Designing an antibody Fv against a putative restriction endonuclease from Actinomycetes

Target sequence: MSAGPVAPAWMHEHVTAEQYDSWSEEQCAGIEIVDGMVVVSPSASKRRNRLARILANALDSAAGREWNADTDFDVRLQDVPLSNRRPDVVVHRADAIDVTPTRPEHVLLVVEAAAPFPVEVDLGAV

Starting Fv, with each chain numbered sequentially: VH: EVKLVESGGGLGQPGGSLRLSCATSGFTFSIWNMNWARQPPGKALEWLGFIRNKNQGETTEYSASVKGRFTISRDNSQGILYLQMNTLRAEDSATYYCARESRRGLDYWGQGTSVTVSS VL: DVLMTQTPLSLPVSLGDQASISCRFSQSDLDSNISRYLEWYLQKSGQSPKLLIYKSSNRFSGVPDRFSGSGSGTDFTLKISRVEAEDLGVYYCFQKLKTPYTFGGGTKLEIK

Here is the predicted structure of the unmutated complex.
Amino acid sequence: MSAGPVAPAWMHEHVTAEQYDSWSEEQCAGIEIVDGMVVVSPSASKRRNRLARILANALDSAAGREWNADTDFDVRLQDVPLSNRRPDVVVHRADAIDVTPTRPEHVLLVVEAAAPFPVEVDLGAV
Amino acid sequence: EVKLVESGGGLGQPGGSLRLSCATSGFTFSIWNMNWARQPPGKALEWLGFIRNKNQGETTEYSASVKGRFTISRDNSQGILYLQMNTLRAEDSATYYCARESRRGLDYWGQGTSVTVSS
Amino acid sequence: DVLMTQTPLSLPVSLGDQASISCRFSQSDLDSNISRYLEWYLQKSGQSPKLLIYKSSNRFSGVPDRFSGSGSGTDFTLKISRVEAEDLGVYYCFQKLKTPYTFGGGTKLEIK
């Protein structure tokens, strides 16, 4: 996956955690940061977004009170160089840790939905 | 430590002007969107407007209550946010707050500066 | 403008009670992504507002787990599972979905 030719200029620069944290939700849509570099995904389809919501609701119902399932959550792998993912669904600890954004040690499971609909499971909780 | 400090409040007259400042430190001011809000005595918070960061062209948006009368600007080299208040009205009497905007909300606020417009 | 109705306006409690505060959007033609742009703030007497919850349910750093946000569509709720004295003050919902951004009217959490 590469940055598209129409990407804004700021997407070609190394992104720090401070820069990323200062961005709006709109600016973060459809992107992830890998080793300081913006990685742009194709626009999520209505079908993929709907499937992600359906799956998150099912997982949230199944997870009980210890865990929440949400869509479009930041998962911060490291601050320097910045690596920050936005999986389609994140199952994370419900009892909130004082750290924002969510770190891998707070995450039980991540799911990526695609077309076709494969499931990628990552038990990143440490 | 992120810090925001408002100043420039005081007594104004109807039809007059005041300029508020918000001095910032502890973060790279130029990359953050910044907001102004106010709270009349005993009343709810009211959002007034924001100014986008340098890379987004420092464009502004305003609430209907102040649009055309108030102007938000920023000095990125000094890390100062401004609110120019023209054509003051009695209903502009309030405590004025600046706040830093992130994806996670208005995460840091100043302590506020009081503006009283005589009626 | 996006209009929000916050209820109740005043919520008297005893320490240790559960408290529940509602924020309802009156415009049904809004984007279904309201939850991504809804925030909750607490303003204690004589202090600046402080961010509690963003994206309707995400606790900001340092916010105790007795605070939880939930909701969907146009109806959102902030709950406090066991009210402590430090939780007293005025709670505001806030939307960043559409400019102009707007606060709710506030809910005062106070001792009976």

Nothing was measured: all structures and outcomes here were computed.

Applied to the starting template, heavy-chain I31V and S102L with light-chain S57T were predicted to be highly detrimental to binding. I31 had packed against target E18, Q19 and S22, while both serines only grazed the target. The variant could not be placed reliably, leaving the cause unclear.

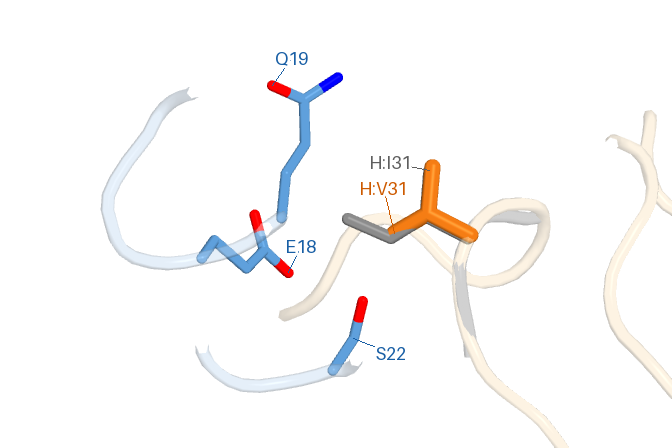
Heavy-chain I31V laid onto the earlier pose near target E18, Q19 and S22, with old side chains gray, new ones orange and target residues blue. In every panel, a dashed line is a polar contact in that particular model; the text counts only contacts that most of the models share.

The computed binding call for light-chain Y54S, N58G and R59K was a loss. Only N58 had made steady contact, against target F73. Glycine removed that side chain, which may have mattered, but no dependable pose emerged.

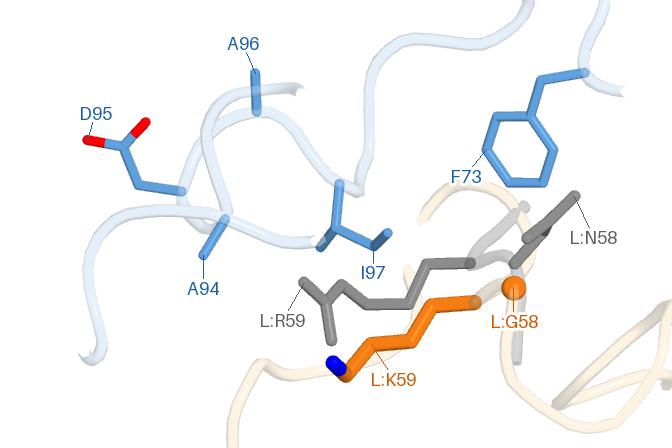
Light-chain R59K and N58G near target F73, A94 and I97.

Light-chain L30D, N33D and S35K strongly favored predicted binding and became the template. These positions had lacked steady contacts. In a shifted pose, D33 packed against target R53 and D30 brushed it, while K35 formed salt bridges with target D60 and D70. Heavy-chain R52 also paired with target E26. Complementary charges probably helped anchor the light-chain loop.

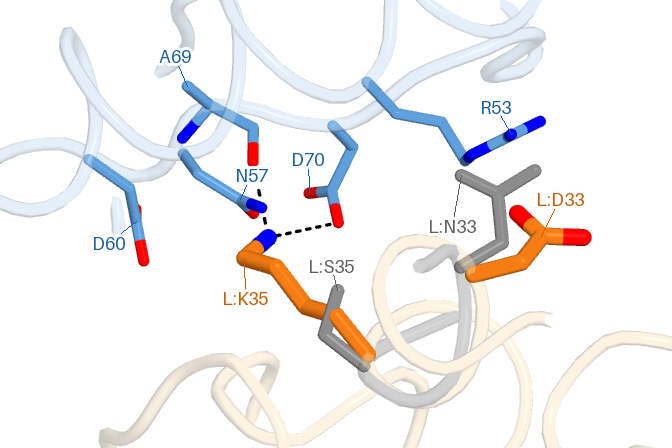
Light-chain S35K and N33D near target R53, D60 and D70, with the old binder laid onto the new pose.

With heavy-chain R52K, Q56N and R103Y in place, the variant was predicted to underperform the template. K52 lost the salt bridge to target E26, and the shorter N56 lost hydrogen bonds to target S24 and E26. Y103 still packed against target Y20 through C28 but could not form arginine's salt bridge with D74. Reach and charge both seemed to matter.

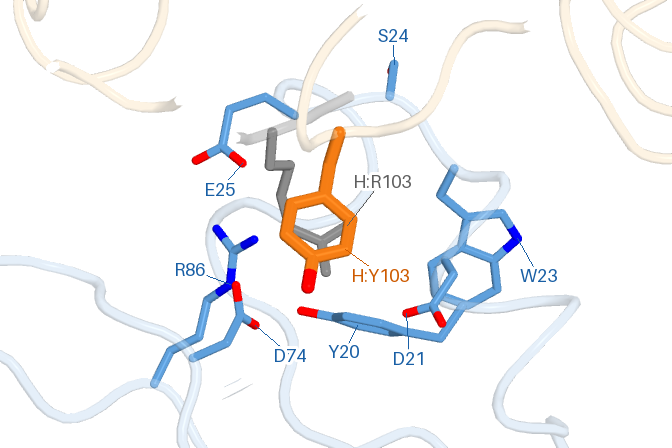
Heavy-chain R103Y near target Y20, E25 and D74.

Light-chain S57F and N58Y, placed in the template, shifted modelled binding unfavorably. Y58 kept hydrogen bonds to target D70 and H92 and added packing, but neither new residue bonded to target N68 as before. Light-chain K35 also lost its salt bridge to target D70, so the rings may have disturbed a polar network.

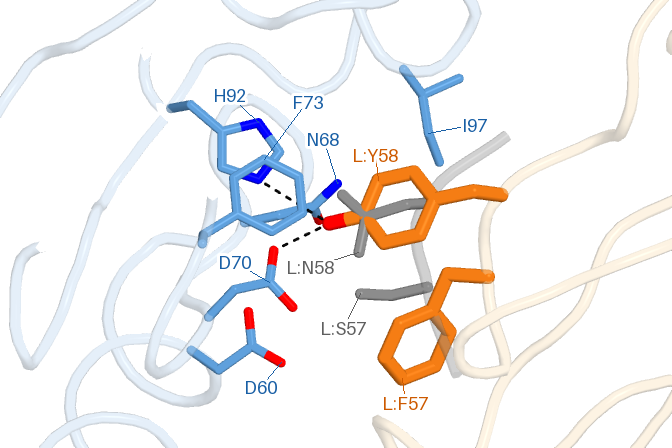
Light-chain N58Y and S57F near target N68, D70, F73 and H92.

Heavy-chain Q56Y with light-chain Y54F was predicted to be detrimental. Y56 still packed against target Q27 but gave up the hydrogen bonds to S24 and E26, and heavy-chain N53 lost its bond to Q27. F54, like the tyrosine, only skimmed target F73, so the lost polar contacts seemed the likelier cause.

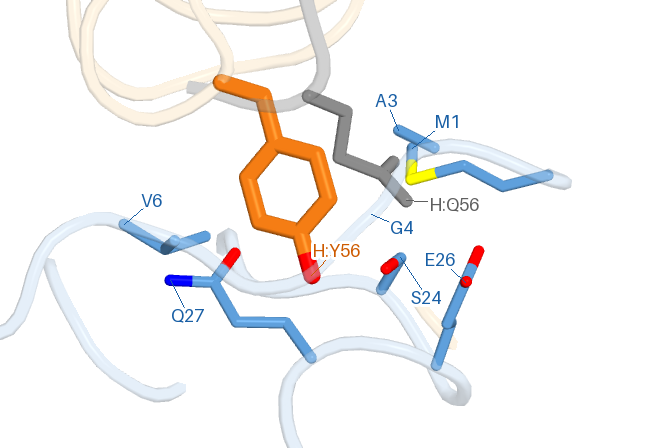
Heavy-chain Q56Y near target S24, E26 and Q27.

For heavy-chain R103G with light-chain Y37P and S57T, the computed call was a large loss. Glycine kept only a backbone bond to target W23, forfeiting arginine's packing and its salt bridge to D74. P37 no longer met target E25, and T57 lost the bond to N68. The pose shifted, plausibly for want of this support.

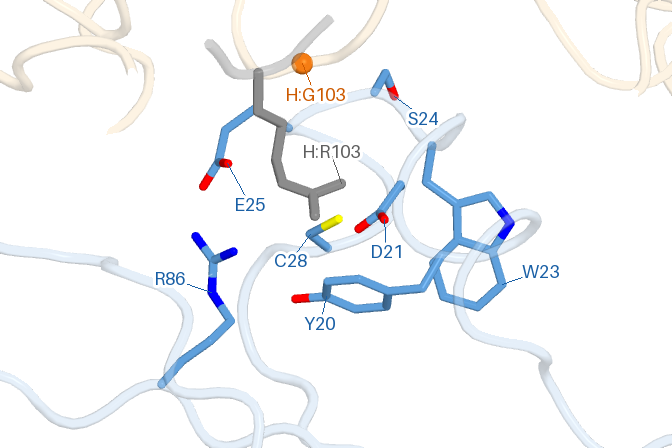
Heavy-chain R103G near target Y20, W23 and E25.

Heavy-chain N33E with light-chain D33T and Y37I strongly disfavored predicted binding. Light-chain D33 had packed against target R53, and Y37 against target E25; no new residue held a steady contact. The pose moved, and E33 may have been unwelcome near this acidic surface.

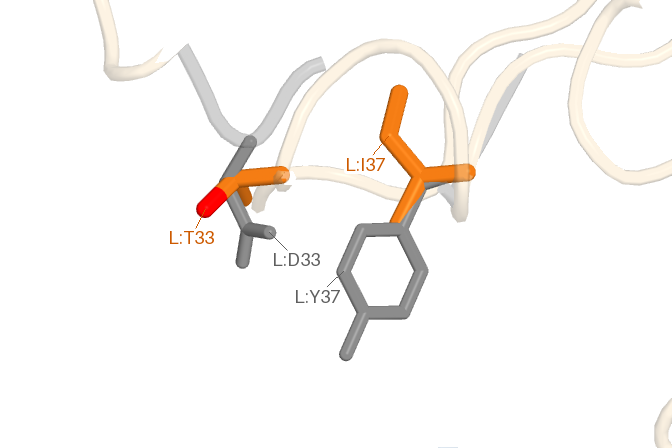
Light-chain D33T and Y37I, with the old binder laid onto the new pose and no target residue close enough to draw.

With heavy-chain I31T and light-chain N58M, the variant was expected to outbind the template, and it took over that role. Threonine's hydroxyl added a hydrogen bond to target S22. M58 traded polar bonds for packing on target F73 and I97, a hydrophobic patch that likely suited its flexible side chain. As the pose adjusted, heavy-chain R103 regained a salt bridge with target D21.

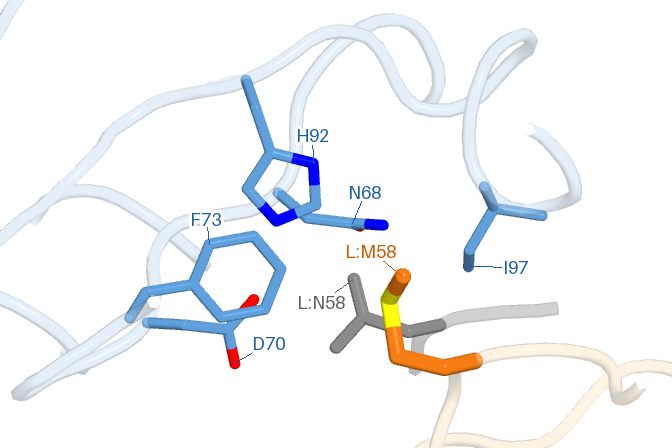
Light-chain N58M near target F73, H92 and I97.

Heavy-chain T31I and N55D with light-chain D31E shifted predicted binding sharply downward. Isoleucine restored packing but lost the side-chain bond to target S22, and D55 lost contact with target W10. Light-chain D31 had formed a salt bridge with target R50, whereas E31 only grazed K46, suggesting that length mattered as well as charge.

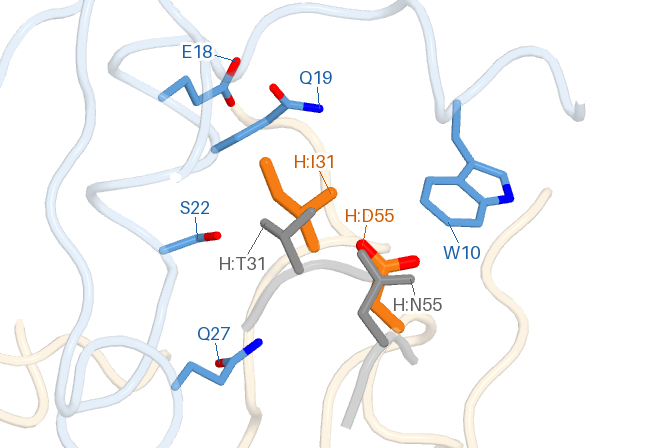
Heavy-chain T31I and N55D near target W10, E18 and S22.

Light-chain S32V, Y54T and S57D were predicted to be very detrimental. V32 lost a backbone bond to target R53, and the short T54 lost tyrosine's hydrogen bond to target T100. D57 packed against target I97 but brought negative charge toward an already acidic area, probably a poor match.

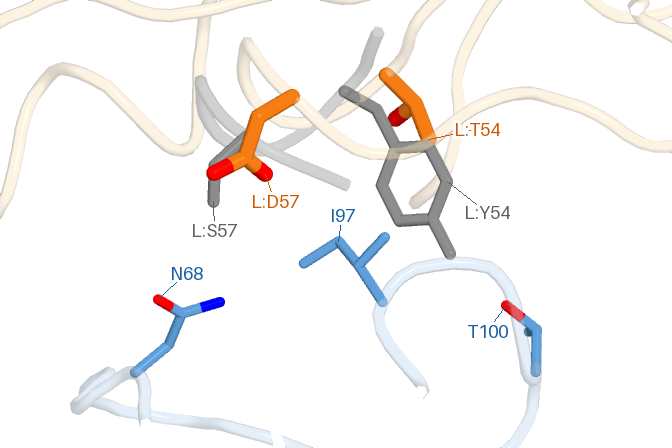
Light-chain S57D and Y54T near target N68, I97 and T100.

The modelled call for heavy-chain T28K and R104Q with light-chain K55I was a large loss, with no trustworthy pose. T28 had been marginal, but R104 and K55 had formed salt bridges with target D21 and E25, respectively. Neutral replacements could not supply that attraction, a likely explanation.

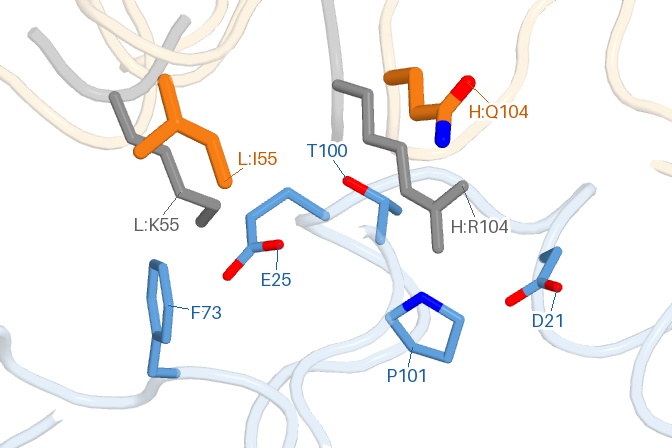
Heavy-chain R104Q and light-chain K55I near target D21, E25 and F73.

Heavy-chain R103T and R104Q with light-chain D33T weighed heavily against predicted binding, and the complex could not be modelled with confidence. Between them, the arginines had engaged target D21 and D74, while D33 had contacted target R53 and T71. Removing both positive charges presumably undermined the center of the interface.

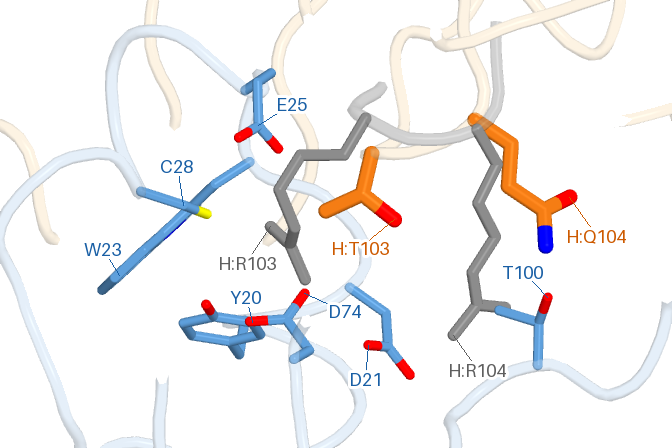
Heavy-chain R103T and R104Q near target D21, E25 and D74.

Carrying light-chain R36K, S57R and R59Y, the variant was predicted to outbind the template and replaced it. Where serine had hardly made contact, R57 formed salt bridges with target D60 and D70 and hydrogen bonds to N68 and the A69 backbone. K36 kept the salt bridge to target E25. The new contacts apparently outweighed the salt bridges lost from light-chain position 59 to target D98 and from light-chain K35 to target D60.

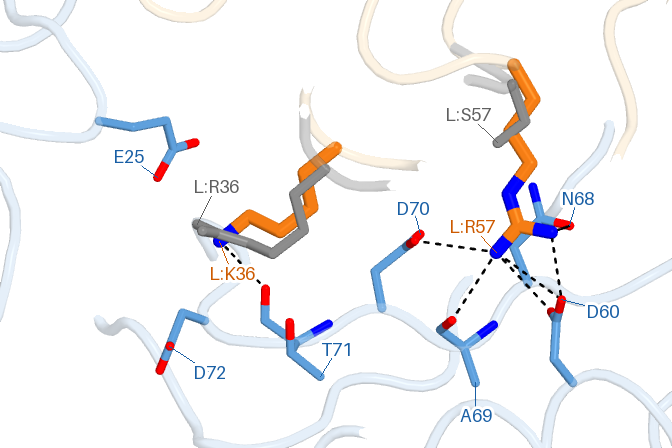
Light-chain R36K and S57R near target E25, D60, N68 and D70.

Heavy-chain N53L and E101L moved computed binding steeply in the unfavorable direction. Leucine could not reproduce the hydrogen bond from N53 to target Q27, and heavy-chain T31 lost its side-chain bond to target S22. Position 101 only brushed S22 before and after, so these contacts did not fully explain the size of the drop.

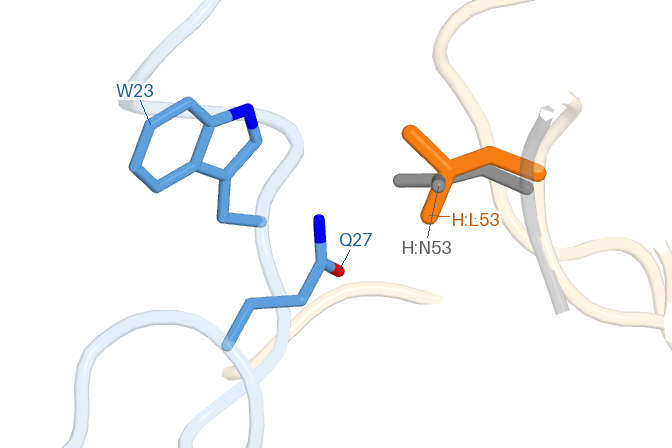
Heavy-chain N53L near target W23 and Q27.

Heavy-chain T31D with light-chain Y37M and Y59M was predicted to be detrimental. M37 still packed against target E25, and M59 gained contacts with target I97 and D98. However, D31 lost the side-chain bond to target S22, and light-chain K36 lost its hold on target E25 and T71, which may have outweighed the added packing.

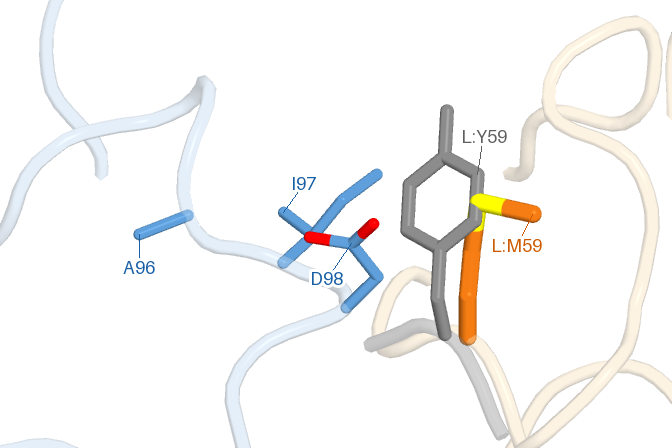
Light-chain Y59M near target A96, I97 and D98.

The best design carried heavy-chain I31T and light-chain L30D, N33D, S35K, R36K, S57R, N58M and R59Y. It had a confidently modelled interface and was predicted to bind far better than the start.

Final Fv: VH: EVKLVESGGGLGQPGGSLRLSCATSGFTFSTWNMNWARQPPGKALEWLGFIRNKNQGETTEYSASVKGRFTISRDNSQGILYLQMNTLRAEDSATYYCARESRRGLDYWGQGTSVTVSS VL: DVLMTQTPLSLPVSLGDQASISCRFSQSDDDSDIKKYLEWYLQKSGQSPKLLIYKSRMYFSGVPDRFSGSGSGTDFTLKISRVEAEDLGVYYCFQKLKTPYTFGGGTKLEIK

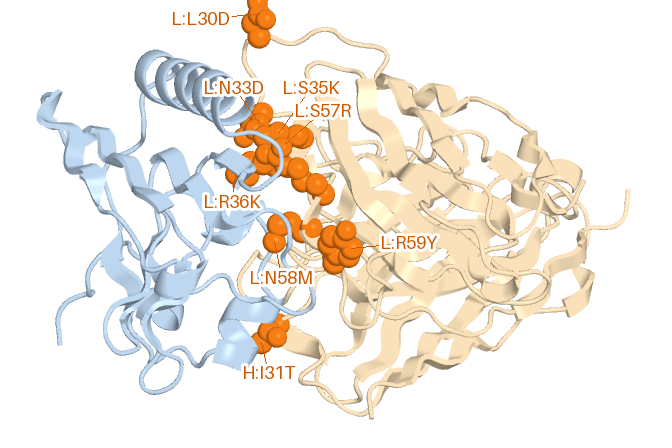
The final complex, with the target pale blue, the binder pale orange and side chains that differ from the start as orange spheres.

Because changes came in groups, no single one could be credited, but the predictions favored positive side chains facing the target's acids. Heavy-chain R103 and R104 served target D21, with R103 also reaching D74, and heavy-chain R52 served E26. Light-chain K36 and K55 met target E25, while light-chain K35 and R57 shared D70 and R57 also engaged D60. Near the target's basic R50 and R53, aspartates in light-chain positions 30 to 33 were preferred.

Elsewhere, the predictions favored hydrogen-bonding side chains: heavy-chain T31 for target S22, heavy-chain N53 for Q27 and light-chain Y54 for T100. Packing came from light-chain M58 on target F73 and light-chain Y37 on E25. They argued against neutralizing heavy-chain R103 or R104, swapping polar contacts for extra bulk, and placing acids at heavy-chain 31 or light-chain 57.